# Shaping an antibody against a DUF4398 domain-containing protein

The target, a DUF4398 domain-containing protein: MSIRWMMAAGLAALTLSGCASNDPAPLEQMRLTEQALEQAKAVGATDDVAELKLAQDKYAAAQIAMTAESYKKARLLAEQAELDARLAESKVLTQKSKDQLGELDKSLKRLRKQLGETD

The starting antibody Fv: VH: QVHLVQSGAEVKKPGASVKVSCKASGYTFNLYYIHWVRQAPGQRLEWMGWIFYLAGIARYSQKFQDRVTITRDTSASTAYMELSSLRSEDTAVYYCALGILGKRGHPRLIWGQGTMVTVSS VL: DIVMTQSPDSLAVSLGERATINCKSSQNLLNEETGKNSLAWYQQKPGQPPKLLFYWASTRASGVPDRFSGSGSGTDFTLTISSLQAEDVAVYYCHQHGVESETFGGGTKVEIK

Computed backbone of the complex, before any changes:
Amino acid sequence: MSIRWMMAAGLAALTLSGCASNDPAPLEQMRLTEQALEQAKAVGATDDVAELKLAQDKYAAAQIAMTAESYKKARLLAEQAELDARLAESKVLTQKSKDQLGELDKSLKRLRKQLGETD
Amino acid sequence: QVHLVQSGAEVKKPGASVKVSCKASGYTFNLYYIHWVRQAPGQRLEWMGWIFYLAGIARYSQKFQDRVTITRDTSASTAYMELSSLRSEDTAVYYCALGILGKRGHPRLIWGQGTMVTVSS
Amino acid sequence: DIVMTQSPDSLAVSLGERATINCKSSQNLLNEETGKNSLAWYQQKPGQPPKLLFYWASTRASGVPDRFSGSGSGTDFTLTISSLQAEDVAVYYCHQHGVESETFGGGTKVEIK
């Protein structure tokens, strides 16, 4: 009788002592995401680039999660924001390269006409 | 120890703008956020918006989003709140409040001393 | 936006008697990662910025007298002053800081009857 009660009480205490998450604050990831956002803006990304806006919104949501000590949520949002910022940067750089190639092609065609290459 | 010093009281006419500053001193890290909260005489506290200091990303309450701009100057350790198209009901004490990000077990806001803004003809 | 509702709006209590202030949130403030409620209580006296009394609903801030207590979880929270003193005359606010925009309750003015 008493041994069964002590075991039941012990088991009940163990089942009531659940653990909350203690993920560390994602300070390095927050810094990496900030750097990615700065790099995207430095190459000319603006809010018109969908991925830059997504990154900014996710980074803000990550900082909100930080205020509540929801560090797993903050880290995941910041990681997604970093990836979106890097995509925004890549899209801007790709479009600039396409524009530069197009201007070079136009210049080459004008030079060929001046030299009488066509006709 | 971190403490916040706000700019001095201002008297403005309707239709003007006001820019209140909030300087953080005794603080060496940059992972924090700044809230702007106002209180008209005899009224409740009103949250106006916040800025994440390092990122420079600001968010605004719907009530103020068309008239408020929150910025910061990282070289001066200072955040700013600018309210445009002032009306008499904007007469209030304006507070900044600083929260440190990433410190577990200490969700305490550090409050500035308040800045009285009076809007009168 | 989360709505924070305080009751009563005003409370008159005799010196030495118990004052009870309630705060209700439109959303659950229990943080599943930490097991803690993102709810704070502030005291504000005229001409002063708010002073923190409790965070995580029931954790006492430094320098707060033992006569103050905070309790509750989820959506319903209570601030209690067990024996009102003259210096406790103030407006009390609940404040949430865990979901999107941080918001304050409407405040409860505590006066001496």

The site spans helical target residues, including Leu27, Met30, Arg31 and much of Tyr59 to Lys73, plus loops at Cys19 to Ala25 and Glu69 to Ser70. All structures and binding effects here come from prediction, not experiment. Numbering is sequential along each chain, and each variant is compared with the parent, the best design so far.

## The light-chain loops and heavy-chain CDR-H2

What happens with heavy-chain L54F plus light-chain N31K and G98A? Computed binding goes down sharply. In the parent, heavy-chain Leu54 rests against target Glu34, light-chain Asn31 hydrogen-bonds to target Ser70 and the Ala68 backbone, and light-chain Gly98 grazes target Ala68. All three replacements are larger and may crowd the interface, but the variant has no reliable pose to show this.

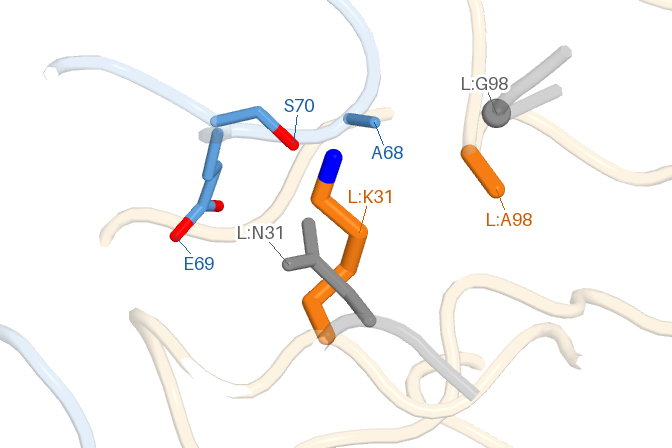
Light-chain N31K and G98A are laid onto the parent's pose near target Ala68, Glu69 and Ser70, with old side chains gray, new ones orange and target residues blue. In every panel, a dashed line is a polar contact in that particular model; the text follows the consensus of the predictions, so the two can differ.

What does heavy-chain A55G do? Computed binding goes up greatly, and this becomes the parent. Alanine leaned on target Tyr59, whereas glycine only brushes Glu34, Tyr59 and Gln63. The pose shifts: heavy-chain Trp50 gains target Thr67, Phe52 gains target Met66, and the Phe29 backbone bonds to target Arg31, while a few other contacts lapse. Extra room or backbone freedom probably lets the loop settle better.

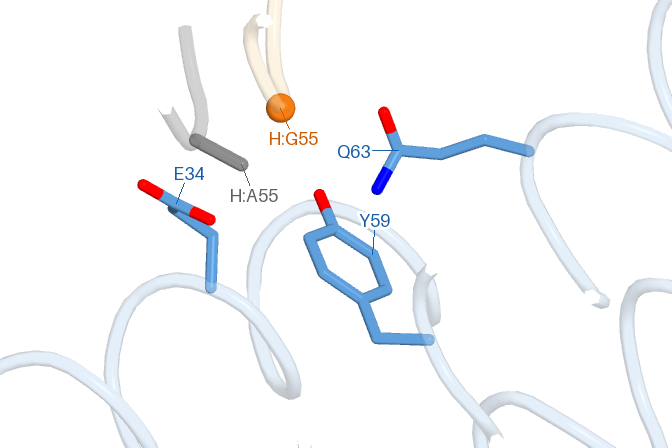
Heavy-chain A55G is shown with target Glu34, Tyr59 and Gln63.

How do heavy-chain I57L, L101M and K103Q fare? They are expected to help, and all three are carried forward. Heavy-chain Leu57 keeps isoleucine's contacts with target Ala60 and Gln63 and adds Ile64. Heavy-chain Met101 touches target Ala25 more lightly than leucine did, and position 103 makes no lasting contact either way. The wider hydrophobic contact may matter, but no mutation is tested alone.

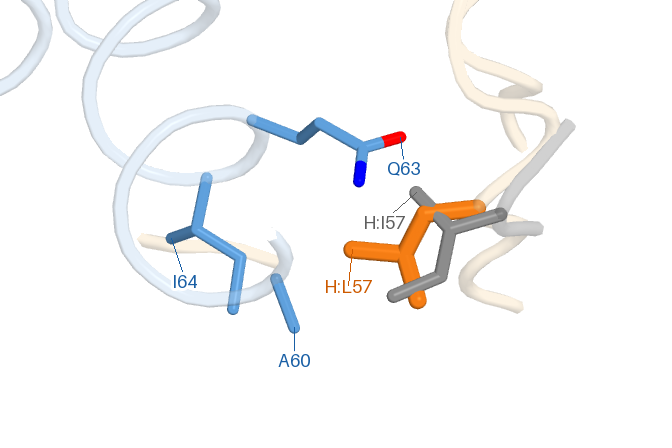
Heavy-chain I57L is shown with target Ala60, Gln63 and Ile64.

## Around the target's Glu69–Ser70 turn

What about light-chain N31G and E32D? Computed binding goes down. Glycine lacks the amide that bonded to target Ser70 and the Ala68 backbone, while neither acid at light-chain 32 holds the target. Losing those hydrogen bonds is the likelier cause.

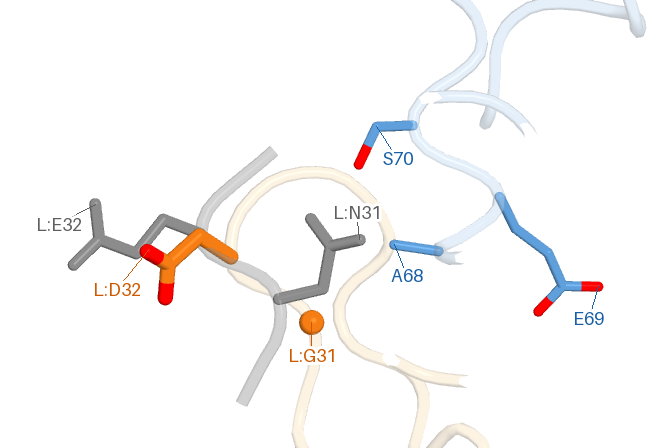
Light-chain N31G and E32D are shown with target Ala68, Glu69 and Ser70.

What follows from heavy-chain G56Q and G105Y? The pair is expected to hurt badly. The glycines skimmed target Gln63 and target Glu69 and Tyr71, respectively, and neither replacement finds a stable contact. Heavy-chain Trp50 loses target Ile64, and Leu57 loses target Ala60 and its backbone bond to Gln63. One or both loops may need glycine's flexibility.

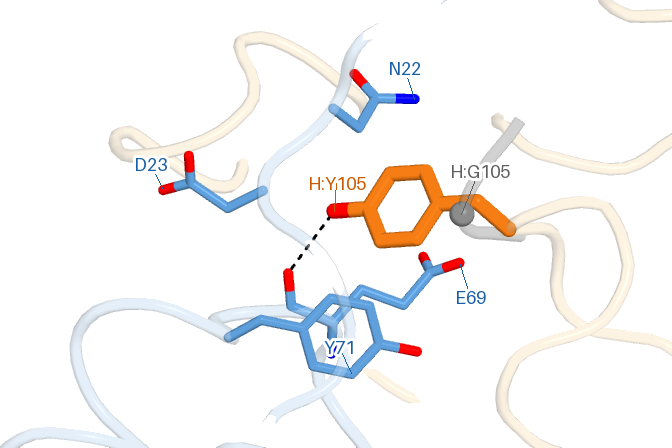
Heavy-chain G105Y is shown with target Asn22, Asp23, Glu69 and Tyr71.

How does the interface respond to light-chain E33T and W56Y? Computed binding drops. Light-chain Glu33 bonded to the backbones of target Ser21, Tyr71, Lys72 and Lys73, whereas threonine merely rests on Ser70. Light-chain Tyr56 preserves tryptophan's hydrogen bond to target Glu69. Suspicion therefore falls on the short, uncharged threonine.

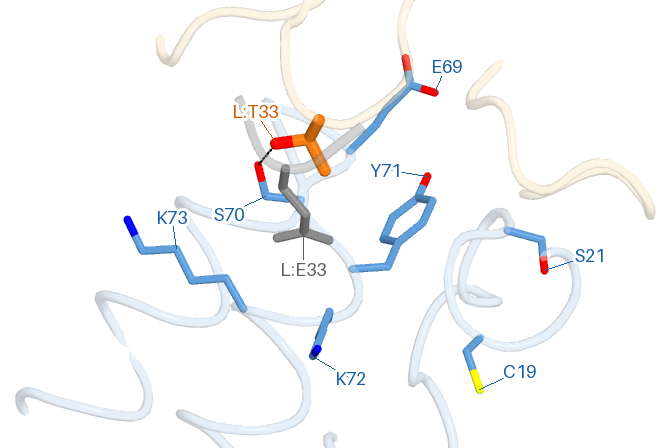
Light-chain E33T is shown with target Cys19, Ser21 and Glu69 through Lys73.

## The helical face

What is the effect of heavy-chain F52L? Computed binding goes down steeply. Phenylalanine spans target Met30, Gln63 and Met66, but leucine reaches only Gln63. Nearby heavy-chain Leu54 also lets go of target Met30 and Arg31. A broad aromatic ring seems suited to bridging the two methionines.

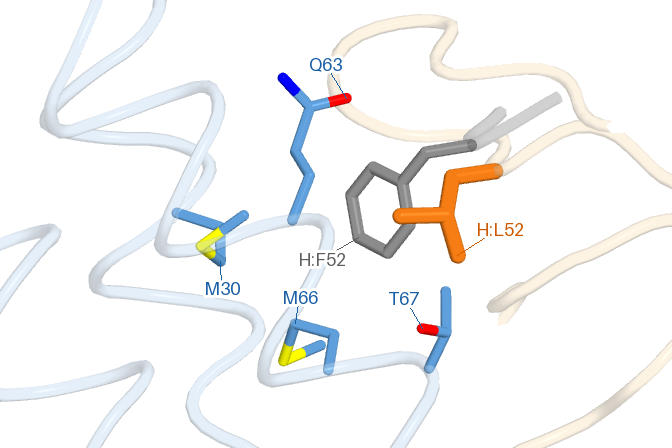
Heavy-chain F52L is shown with target Met30, Gln63, Met66 and Thr67.

What comes of heavy-chain Y32D and G55P with light-chain G98S? They are expected to hurt greatly, and no dependable pose emerges. Heavy-chain Tyr32 had no regular target contact, and both glycines touched only lightly. Proline may deny heavy-chain 55 the shape glycine allows, though the other mutations could contribute.

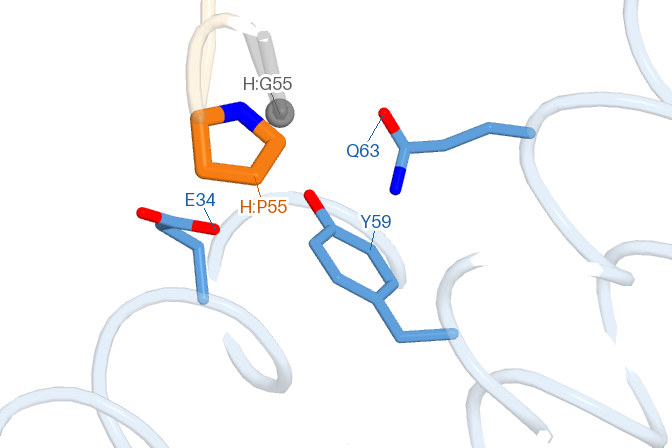
Heavy-chain G55P is laid onto the parent's pose near target Glu34, Tyr59 and Gln63.

Where do heavy-chain Y33W and G55W lead? Computed binding falls a long way, and the model cannot place the antibody with confidence. Heavy-chain Tyr33 lay against target Thr67, and Gly55 sat close to target Glu34, Tyr59 and Gln63. Tryptophan may be too bulky at either spot.

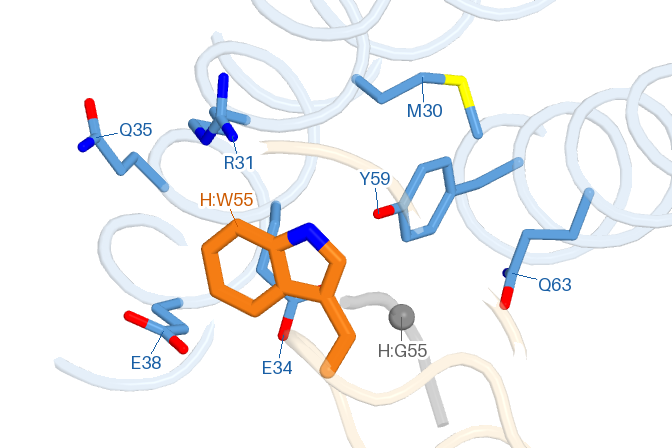
Heavy-chain G55W is laid onto the parent's pose near target Met30, Arg31, Glu34, Gln35, Glu38, Tyr59 and Gln63.

## CDR-H3 and the surrounding loops

What does heavy-chain H106V change? It is expected to hurt. Histidine hydrogen-bonds to target Glu69, while valine cannot and makes no persistent contact. Light-chain Glu33 also ends up near the like charge of target Asp23.

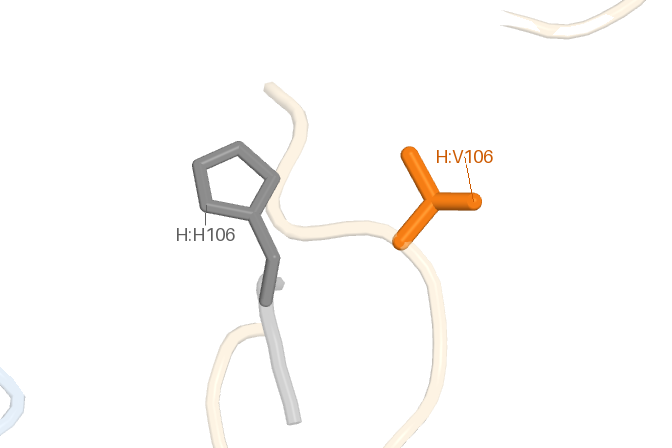
Heavy-chain H106V is shown with the parent laid onto the variant's pose, and no target residue is close enough to draw.

How do heavy-chain G55N and light-chain G35T turn out? Computed binding goes far down. Heavy-chain Asn55 gains a hydrogen bond to target Gln63, light-chain Thr35 newly meets target Ala20, and CDR-H3 adds bonds. However, heavy-chain Phe52 loses both target methionines and Trp50 loses target Ile64. The new contacts apparently cannot repay the lost hydrophobic packing.

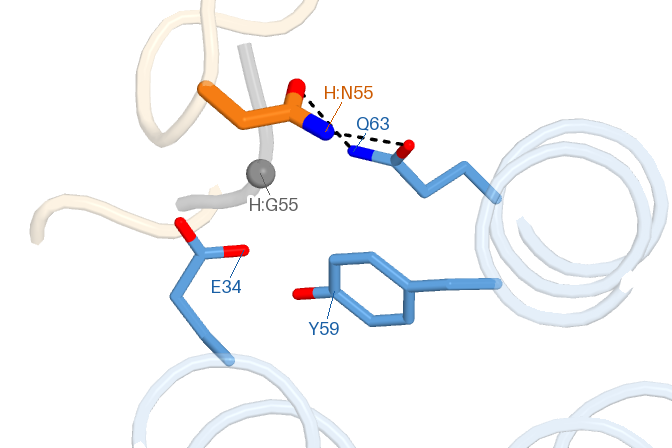
Heavy-chain G55N is shown with target Glu34, Tyr59 and Gln63.

What about heavy-chain P107R with light-chain E33D and V99P? Computed binding stays about level, and the parent is kept. Light-chain Asp33 trades glutamate's backbone bonds for a hydrogen bond to target Ser70 and a salt bridge with Lys73. Heavy-chain Arg107 keeps proline's contact with target Glu69 and adds a backbone bond, while light-chain Pro99, like valine, hardly engages. Gains and losses may cancel.

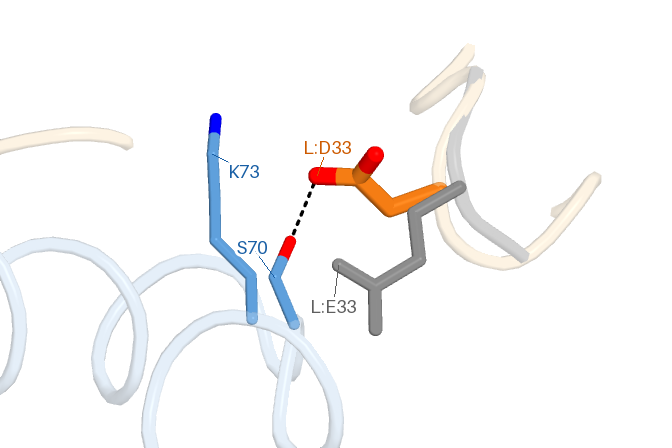
Light-chain E33D is shown with target Ser70 and Lys73, with the parent laid onto the variant's pose.

What results from heavy-chain H106I? Computed binding declines. Isoleucine grazes target Glu69 without bonding to it, and light-chain His97 loses contact with that glutamate. As with valine, a nonpolar side chain appears a poor partner for the carboxylate.

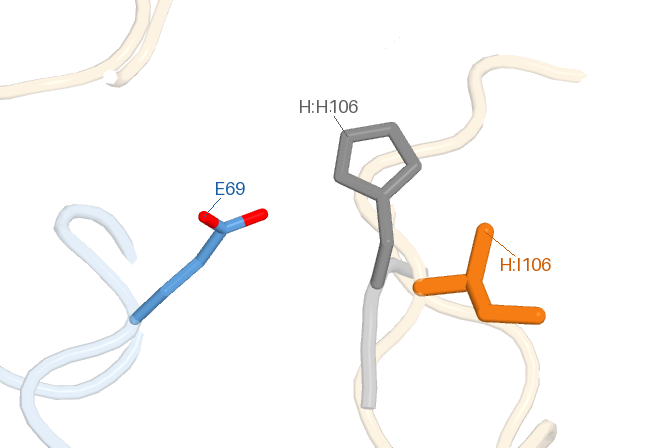
Heavy-chain H106I is shown with target Glu69.

How does heavy-chain G105S fare alongside light-chain T34P and S38T? The combination is expected to hurt. The faint contacts of heavy-chain 105 and light-chain 38 are unchanged, and light-chain Pro34 sits more firmly on target Glu69 than threonine did. Light-chain Asn31 loses its bond to target Ser70, but the Glu33 backbone gains one, so the contacts give no clear explanation.

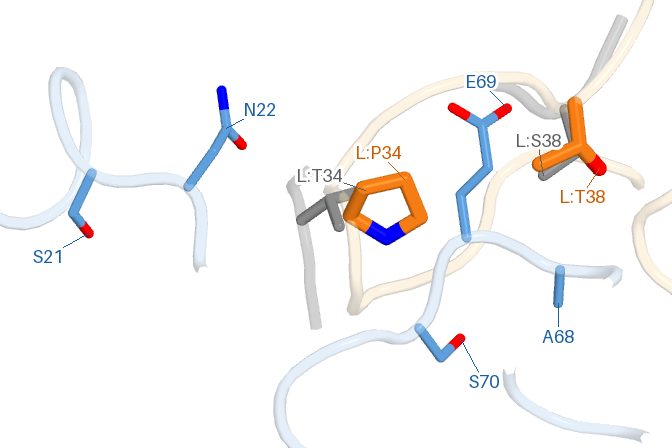
Light-chain T34P and S38T are shown with target Ser21, Asn22, Ala68, Glu69 and Ser70.

What do heavy-chain Y33T and G99Q do? Computed binding goes up, and both are kept. Tyrosine only pressed against target Thr67, whereas threonine also hydrogen-bonds to it. Heavy-chain Gln99 reaches the same residue and bonds to its backbone, where glycine made no steady contact. The smaller threonine may make room for glutamine, though their effects cannot be separated.

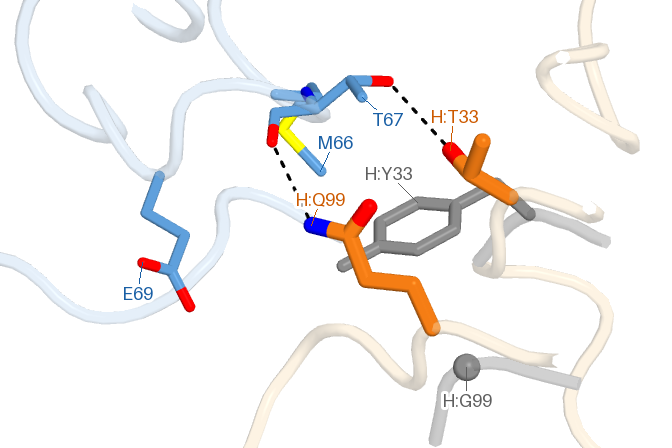
Heavy-chain Y33T and G99Q are shown with target Met66, Thr67 and Glu69.

## The whole interface

The best design carries heavy-chain Y33T, A55G, I57L, G99Q, L101M and K103Q, with the light chain unchanged. Its interface is confidently modelled, and its computed binding is far above the start's.

Its sequence: VH: QVHLVQSGAEVKKPGASVKVSCKASGYTFNLYTIHWVRQAPGQRLEWMGWIFYLGGLARYSQKFQDRVTITRDTSASTAYMELSSLRSEDTAVYYCALQIMGQRGHPRLIWGQGTMVTVSS VL: DIVMTQSPDSLAVSLGERATINCKSSQNLLNEETGKNSLAWYQQKPGQPPKLLFYWASTRASGVPDRFSGSGSGTDFTLTISSLQAEDVAVYYCHQHGVESETFGGGTKVEIK

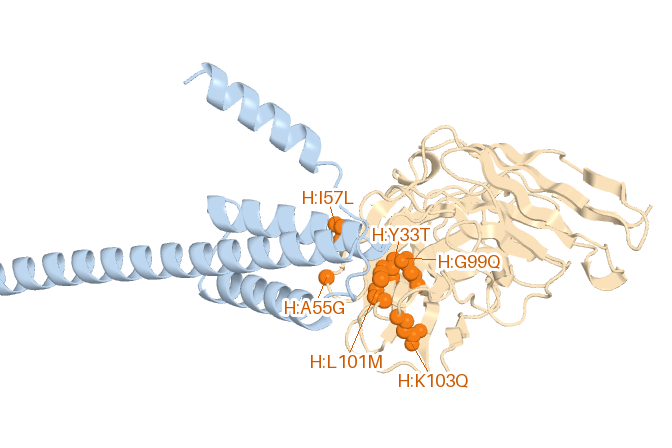
The final complex is shown with the target pale blue, the binder pale orange and side chains that differ from the start as orange spheres.

On the helical face, the predictions favor hydrophobic cover: aromatic heavy-chain Phe52 across target Met30 and Met66, Trp50 and Leu57 on target Ile64, and glycine at heavy-chain 55. Target Thr67 suits the polar pair of heavy-chain Thr33 and Gln99.

Around the target's turn, they favor hydrogen-bonding side chains: light-chain Asn31 for target Ala68 and Ser70, and an acid at light-chain 33 near target Lys72 and Lys73. Histidine is preferred at heavy-chain 106, although its bond to target Glu69 is not evident in the final model.

They disfavor leucine at heavy-chain 52, a side chain at 55, and valine or isoleucine at 106. Replacing heavy-chain Gly56 or Gly105 also looks risky, though these were only changed alongside other mutations.